Scientist: The surface this nanobody covers is mostly helical, with a bit of strand on one side and a loop on the other. It belongs to an archaeal universal stress protein.

The target sequence is: MQSYISDLMYKRILVAMDSSDLAKKALSKAINLAKLTNSEIYVVNVIKKENPHTTAQAEEIMSDAKEYAEAQGMGVETFIKTGESPDEIVFLAMDKKVDLIVLGSRGETGVRRILIGSTAQEVIRFARCSVLVVK

The starting nanobody is: DVQLVESGGGLVQAGGSLGLSCAASGTIYDDAFMGWYRQAPGKQREMVATSLSPDRTLYADSAKGRFTISRDNAKNTVYLQMNSLKPEDTAVYYCNYSYLSGSGEVDDYWGQGTQVTVSS

Folding the sequences together gives this model.
Amino acid sequence: MQSYISDLMYKRILVAMDSSDLAKKALSKAINLAKLTNSEIYVVNVIKKENPHTTAQAEEIMSDAKEYAEAQGMGVETFIKTGESPDEIVFLAMDKKVDLIVLGSRGETGVRRILIGSTAQEVIRFARCSVLVVK
Amino acid sequence: DVQLVESGGGLVQAGGSLGLSCAASGTIYDDAFMGWYRQAPGKQREMVATSLSPDRTLYADSAKGRFTISRDNAKNTVYLQMNSLKPEDTAVYYCNYSYLSGSGEVDDYWGQGTQVTVSS
């Protein structure tokens, strides 16, 4: 039974991270899932305009993600990319043959709090694998 | 049931330019990804540029600012304009057609490849 479940589950998970609480929740959910399926975890932060400040922020986000995962008994591989967030996320997912992308949603626009932010919408549109949006 | 024919490869001096084309035939969908991968001797095949749709493209970091992918759905053809070529760009370039089925499986089709050689 365990081998059947393992064959049906994700093997390579990509988490898109910024400093938001939703991104941290997304990482937590991905780690919990990866423990069940013995999955590899990749973590990406995308910088729109590269400079010393944005680079330092990205390095801190990746360091915090690594520390959090290690405290849970999991290793992660981290990536810092420069460009448009949905494009870089989809590219990395294709390049690493990721079978699940995990990211937080943006549920704050207007009077409705269930709206999905533009990055999540575009990742869902163009991803060639499953996408888990964490609310 | 998709066949791909690349053309446009060749020998060029560093700093030069070269245009590649790939004509697709068979069962063609407008929302399929069409793109270019390359493989240098002793290295794994890597993505260079991919057209996700007529107006959305992705580029590898190594291609940004130098290569331009374009797509003509009426001709089922994808193009790669390569400028400011470097010896590191020497590789066999493969056209890729990639379609995500309703069941979630990815169907990949590949051309036979065209050699690009950039002399120093």
């Amino acid at each position: 039974m365990q081998s059947y479940i393992s064959d049906l589950m994700y093997k390579r998970i990509l988490v898109a991270m910024d400093s938001s609480d939703l991104a941290k929740k997304a990482l937590s959910k991905a780690i919990n899932l990866a423990k069940l399926t013995n999955s590899e975890i990749y973590v990406v932060n995308v910088i729109k305009k590269e400079n010393p400040h944005t680079t330092a922020q990205a390095e801190e986000i990746m360091s915090d993600a690594k520390e959090y995962a290690e405290a849970q008994g999991m290793g992660v591989e981290t990536f810092i990319k420069t460009g448009e967030s949905p494009d870089e996320i989809v590219f990395l997912a294709m390049d690493k043959k990721v079978d699940l992308i995990v990211l937080g949603s943006r549920g704050e626009t207007g009077v409705r709090r269930i709206l999905i932010g533009s990055t999540a919408q575009e990742v869902i549109r163009f991803a060639r694998c499953s996408v888990l949006v964490v609310k | 049931d998709v066949q791909l024919v690349e053309s446009g490869g060749g020998l060029v001096q560093a700093g030069g330019s070269l245009g590649l084309s790939c004509a697709a035939s068979g069962t063609i969908y407008d929302d399929a990804f069409m793109g270019w991968y390359r493989q240098a001797p002793g290295k794994q095949r890597e993505m260079v540029a991919t057209s996700l749709s007529p107006d959305r493209t992705l580029y590898a970091d190594s291609a940004k600012g130098r290569f331009t992918i374009s797509r003509d759905n009426a001709k089922n053809t994808v193009y790669l304009q390569m400028n400011s070529l470097k010896p590191e760009d020497t590789a066999v370039y493969y056209c890729n057609y990639s379609y995500l089925s309703g069941s979630g499986e990815v169907d990949d089709y590949w051309g036979q490849g065209t050699q690009v050689t950039v002399s120093s």

Numbering runs sequentially along each chain, with no antibody scheme. How do the two fit together?

Colleague: The structures and binding outcomes here are all computer predictions, with nothing measured. The target offers a hydrophobic patch of V90, F91, M94 and F126, bordered by charged residues. The binder covers it with F33 from CDR1, L52 and L58 from CDR2, and framework residues M47 and A60. Around the rim, binder R56 forms salt bridges with target D87 and E122, binder D61 pairs with K81, and binder K64 with E88. In CDR3, S98 and L100 meet the target's loop residue R128.

Scientist: Take that as the working design. What does T to R at position 57, in CDR2, do?

Colleague: Computed binding is essentially unchanged. T57 only grazes target D87, and the arginine finds no lasting partner. Binder M47 gains contact with D95 while F33 loses touch with F126. The change is not kept.

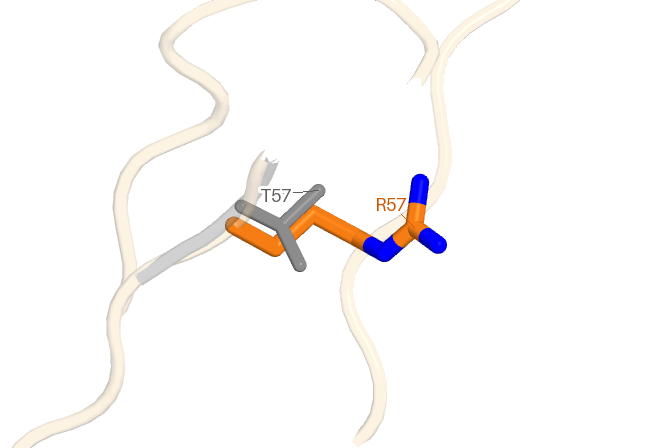
T to R at binder position 57, with the old side chain gray and the new one orange; target residues are blue in these close-ups, but none is near enough to appear here. Dashes in these pictures mark polar contacts in a single prediction; some don't hold up in repeat predictions, and the text doesn't count them.

Scientist: And S to T at position 53, also in CDR2?

Colleague: That is predicted to strengthen binding. Both serine and threonine merely brush target F126, so the contacts don't explain the gain. T53 joins the working design.

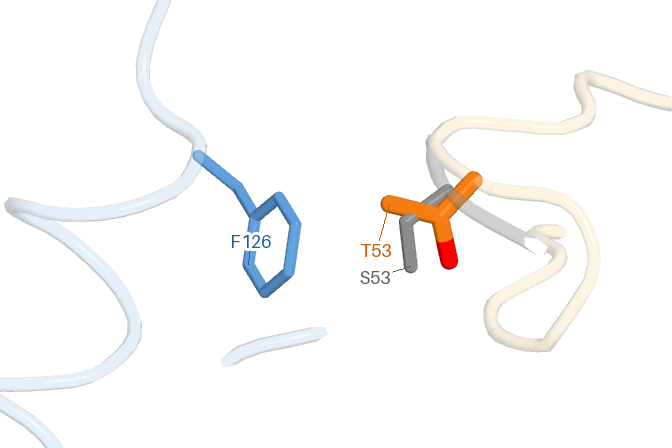
S to T at binder position 53, with target F126.

Scientist: What about R to L at position 56, in the same loop?

Colleague: Predicted affinity falls sharply, and the binder can no longer be placed reliably. R56 lies against target F126 and pairs with D87 and E122, despite the positive R125 nearby. Leucine offers a hydrophobic surface but no charge, so losing the salt bridges is the likely cause. R56 stays.

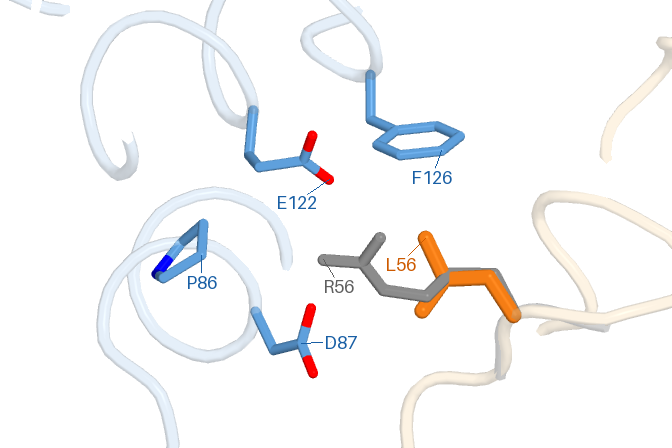
R to L at binder position 56, laid onto the earlier pose, with target P86, D87, E122 and F126.

Scientist: Suppose a step combines L to Y at position 52, L to K at 58 and L to F at 100.

Colleague: It is predicted to destabilize the complex severely, leaving no trustworthy pose. In the working design, L52 rests on target F126, L58 on D87, V90 and F91, and L100 on R128. Lysine may put a charge on the hydrophobic patch, or the new rings may crowd their neighbors, but this step can't separate them. All three leucines remain.

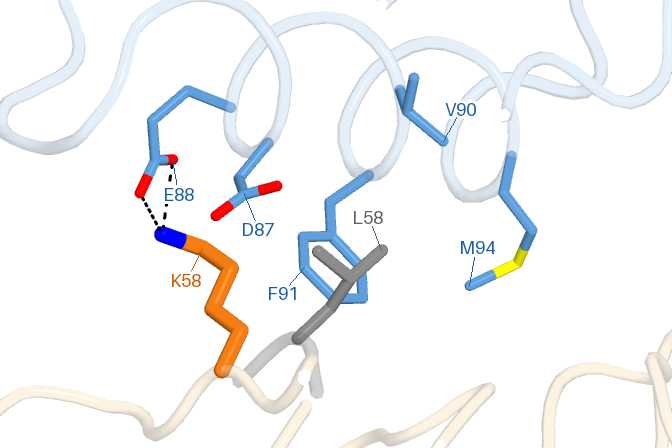
L to K at binder position 58, with target D87, E88, V90, F91 and M94.

Scientist: How about L to R at position 58 with S to T at 98?

Colleague: Computed binding goes far down, again with the pose uncertain. Arginine could in principle pair with target D87, but it replaces leucine's fit against V90 and F91. Threonine adds a branch where S98 hydrogen-bonds to target R128 through both backbone and side chain. Either could be responsible, and neither is kept.

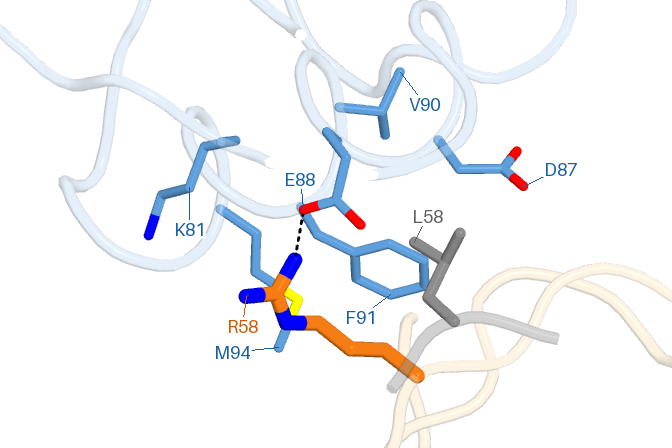
L to R at binder position 58, with target K81, D87, E88, V90, F91 and M94.

Scientist: What happens with S to P at position 98 alone?

Colleague: It is predicted to weaken binding greatly. Proline has neither a backbone NH nor a hydroxyl, and it simply leans on target R128 where serine made hydrogen bonds. Binder L100 also loses R128, and K64 loses its bond to the backbone of target T82. I infer that the hydrogen bonds at 98 help seat CDR3, though proline may also distort the chain. The serine is retained.

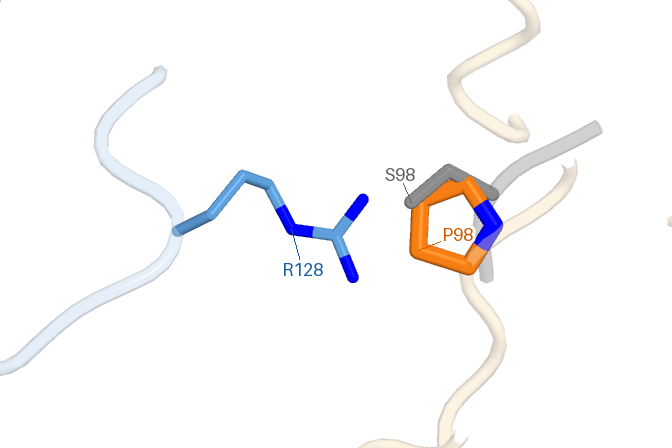
S to P at binder position 98, with target R128.

Scientist: And R to K at position 56 together with L to R at 100?

Colleague: Predicted affinity holds about level. K56 keeps the salt bridge to target D87 and the contact with F126, but not the bridge to E122. R100 hydrogen-bonds to the backbone of target R128, while bringing two positive charges close, and binder V106 settles against R128. Set beside the leucine result, this suggests that positive charge is what matters at 56. The working design is unchanged.

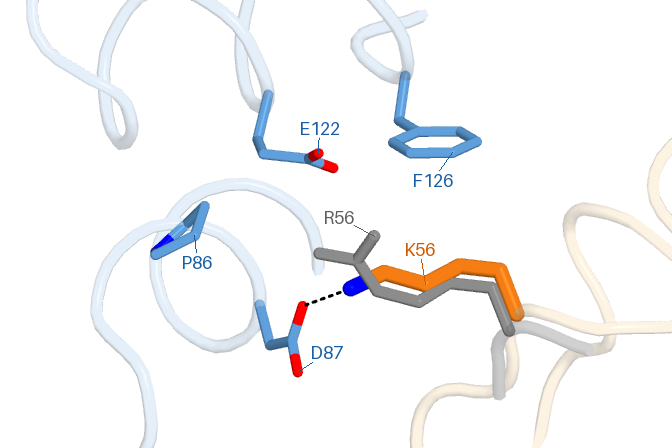
R to K at binder position 56, with target P86, D87, E122 and F126.

Scientist: Over in CDR1, what does F to L at position 33 do?

Colleague: Computed binding goes down. Leucine touches target M94 and R128 just as phenylalanine does, so the partners alone don't account for it. A flat aromatic ring probably fits between methionine and arginine better than a smaller, branched chain. F33 stays for this step.

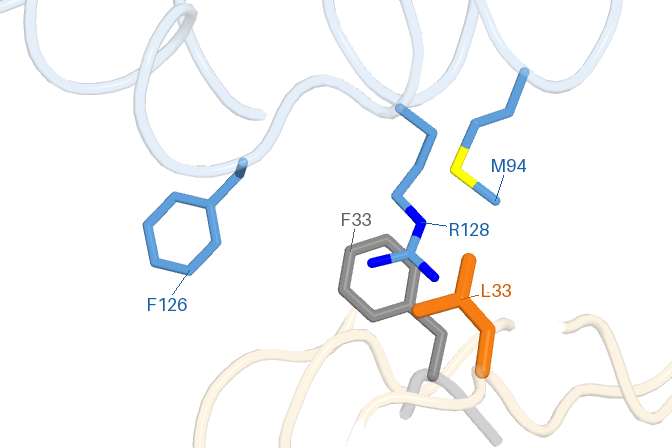
F to L at binder position 33, with target M94, F126 and R128.

Scientist: What about T to S at position 53 with V to L at 106, in CDR3?

Colleague: The pair is predicted to weaken binding by a wide margin. S53 drifts from target F126. L106 presses on target R128, which valine only skims, and the side-chain bond from binder S98 to R128 disappears. Undoing the earlier gain at 53 probably contributes, and leucine may disturb R128. Neither change carries forward.

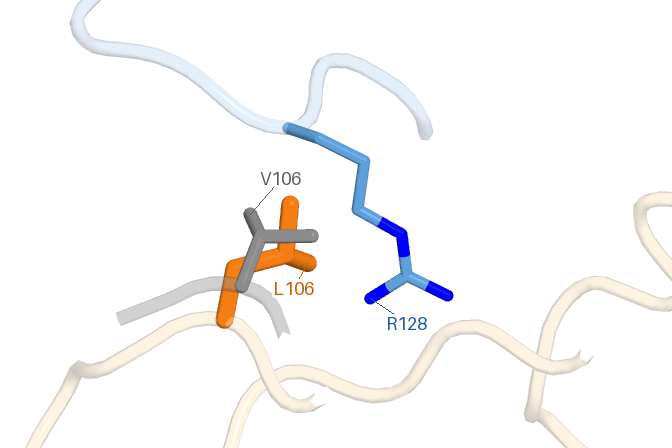
V to L at binder position 106, with target R128.

Scientist: And S to D at position 98 with L to Y at 100?

Colleague: Predicted affinity falls. D98 keeps the backbone hydrogen bond and forms a salt bridge with target R128, while Y100 lies against R128 as leucine did. That looks favorable, so the contacts don't explain the loss. Stripping water from a charged group has a cost, but the tyrosine could equally be at fault. Both are dropped.

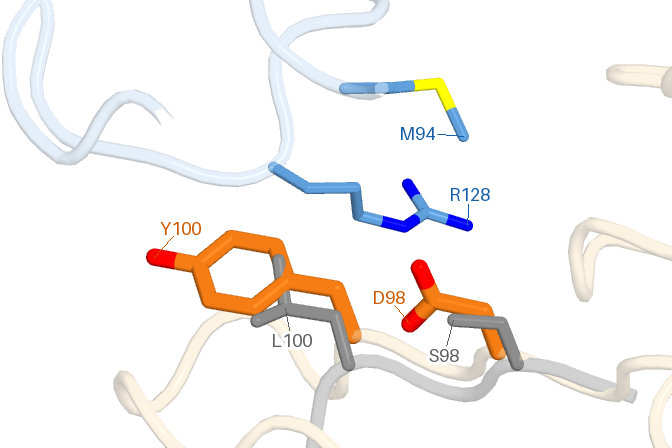
S to D at binder position 98 and L to Y at 100, with target M94 and R128.

Scientist: How does a step with Y to F at position 59, S to H at 98 and L to V at 100 fare?

Colleague: It is predicted to destabilize the complex substantially. Position 59, in CDR2, hardly reaches target F91 with either ring, and V100 still touches R128. H98 sits against R128 without serine's hydrogen bonds. That echoes proline and makes histidine the main suspect, though it isn't isolated. The working design stands.

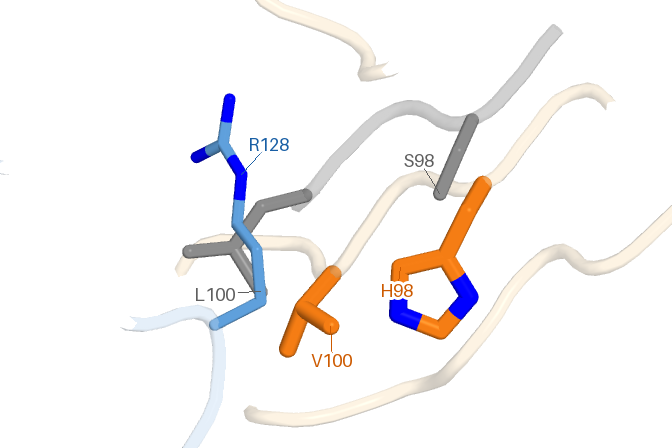
S to H at binder position 98 and L to V at 100, with target R128.

Scientist: What of F to V at position 33, L to Y at 58 and V to W at 106?

Colleague: Computed binding drops steeply, and no dependable pose emerges. Valine removes the ring beside target M94 and R128, tyrosine enlarges the side chain over V90 and F91, and tryptophan adds bulk near R128. Any of these might spoil the fit, so none is adopted.

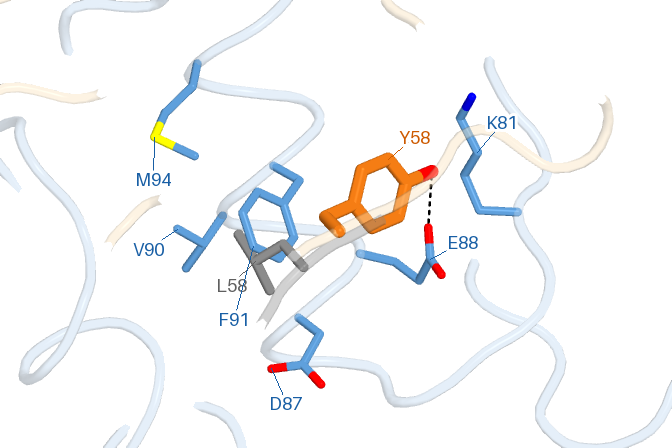
L to Y at binder position 58, with target K81, D87, E88, V90, F91 and M94.

Scientist: And F to Y at position 33 with S to N at 98?

Colleague: Together they are predicted to stabilize the complex. Y33 keeps the ring against target M94 and R128, adds contact with F126, and hydrogen-bonds to R128 and the backbone of F126. N98 preserves serine's hydrogen bonding to R128 and also nestles against it. Both seem to add contact while keeping what was there, so the credit can't be divided. Both enter the working design.

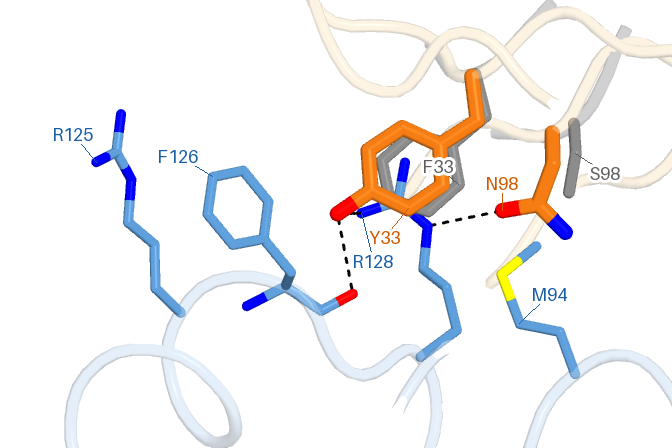
F to Y at binder position 33 and S to N at 98, with target M94, R125, F126 and R128.

Scientist: What does L to R at position 100 do on its own?

Colleague: Computed binding scarcely moves. R100 still lies along target R128 and adds hydrogen bonds to the backbone of A127 and R128. Repulsion between the two arginines may cancel that benefit. The change is set aside.

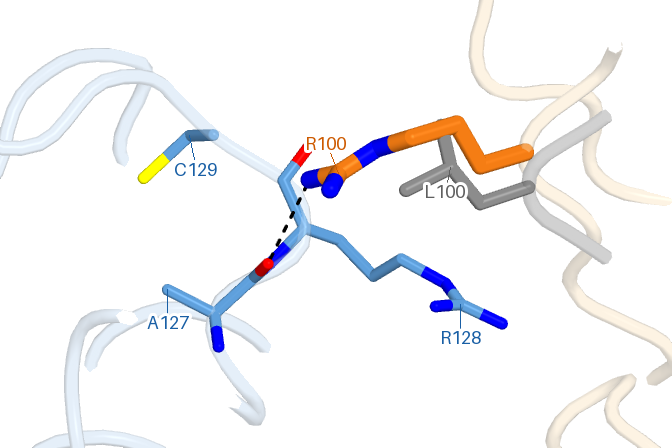
L to R at binder position 100, with target A127, R128 and C129.

Scientist: And R to A at position 56 with N to D at 98?

Colleague: Predicted affinity falls a long way. A56 touches target F126 but cannot pair with D87 or E122, and D98 trades asparagine's hydrogen bonds for a salt bridge to R128. The binder shifts: L52 meets R128 and D55 bonds to R125, while M47 loses M94 and its backbone bond to D95. Each change resembles one in an earlier losing step, so both may contribute. R56 and N98 remain.

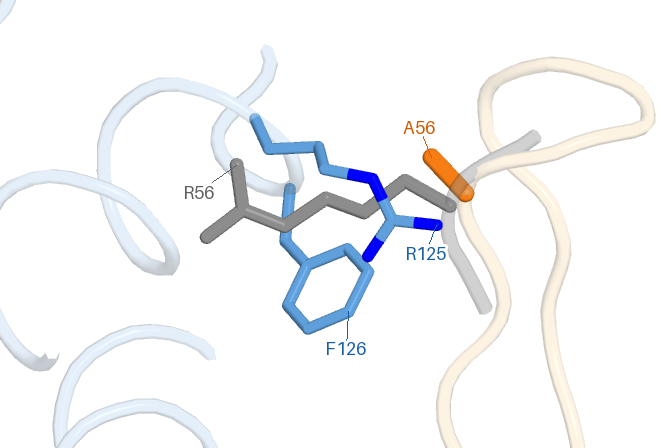
R to A at binder position 56, with the old binder laid onto the new pose and target R125 and F126 shown.

Scientist: What about Y to S at position 29, Y to N at 33 and R to S at 56?

Colleague: That is predicted to weaken binding drastically, with no credible pose. Y29, in CDR1, has no stable target contact to lose. The other changes remove the ring at 33 and the positive charge at 56, which are the likelier causes given the earlier steps. Nothing is kept.

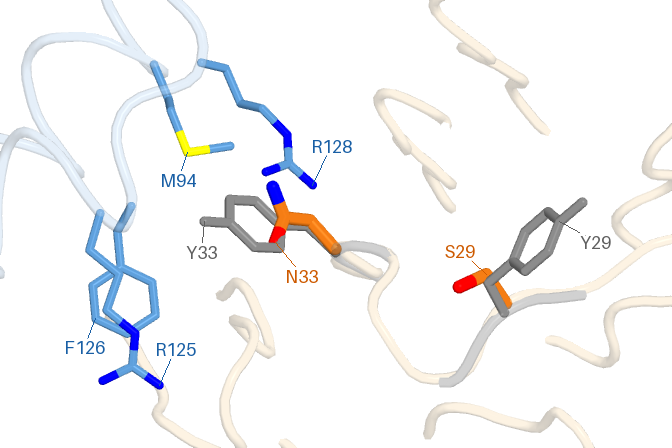
Y to N at binder position 33 and Y to S at 29, laid onto the earlier pose, with target M94, R125, F126 and R128.

Scientist: And within CDR3, Y to H at position 99, L to K at 100 and D to T at 107?

Colleague: Predicted affinity rises. The changed residues reveal little: 99 still only brushes target R128, K100 lies against it as leucine did, and 107 stays clear of the target. Around them, binder D31 gains a backbone hydrogen bond to R128 and V106 closes onto it, while Y33 loses its bond to R128 and N98 its close packing. The loops may settle better around that arginine, but no single change can be credited. All three are kept.

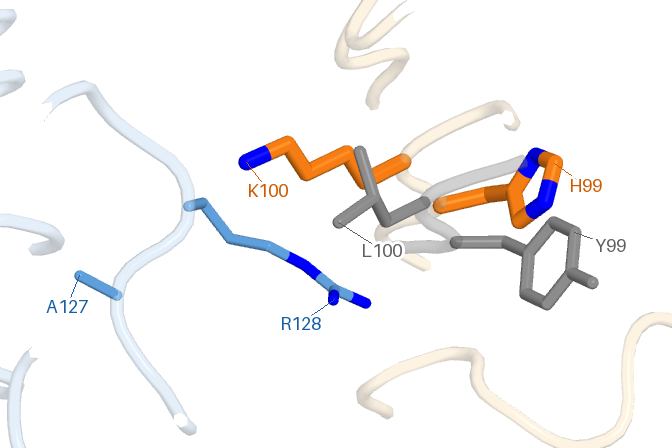
L to K at binder position 100 and Y to H at 99, with target A127 and R128.

Scientist: Which design comes out best overall?

Colleague: That one, carrying Y33, T53, N98, H99, K100 and T107. Its predicted binding is far stronger than the starting nanobody's, and its interface is modelled with confidence.

Its sequence is: DVQLVESGGGLVQAGGSLGLSCAASGTIYDDAYMGWYRQAPGKQREMVATSLTPDRTLYADSAKGRFTISRDNAKNTVYLQMNSLKPEDTAVYYCNYNHKSGSGEVTDYWGQGTQVTVSS

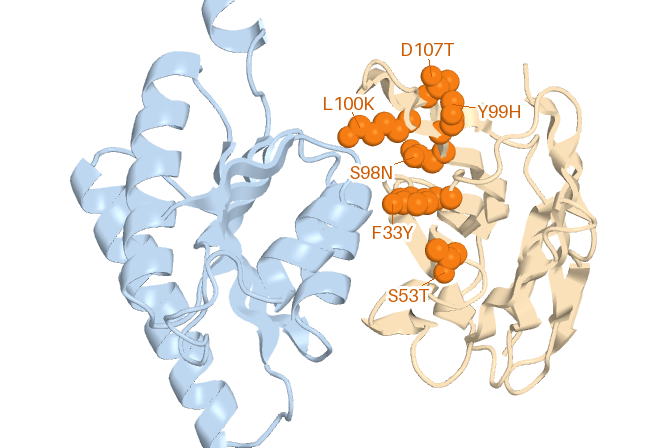
The final complex, with the target pale blue, the binder pale orange and the side chains that differ from the start as orange spheres.

Scientist: So what does this target want from a binder?

Colleague: The predictions favor hydrophobic cover over target V90, F91, M94 and F126, supplied by binder M47, L52, L58 and A60. Every step replacing L58 fares badly, though always alongside other changes. They favor a positive side chain at binder 56 for target D87 and E122. Binder D61 and K64 provide further charge pairs, but are never varied.

Around target R128, they favor an aromatic ring at binder 33 and a small, neutral hydrogen-bonding residue at 98, with tyrosine and asparagine the best pair seen. Position 100 accepts leucine, arginine or, in the final combination, lysine, and threonine is preferred to serine at 53. They disfavor an uncharged 56, a smaller side chain at 33 and proline at 98. Less certainly, they argue against aspartate or histidine at 98, charge or bulk at 58, and anything larger than valine at 106.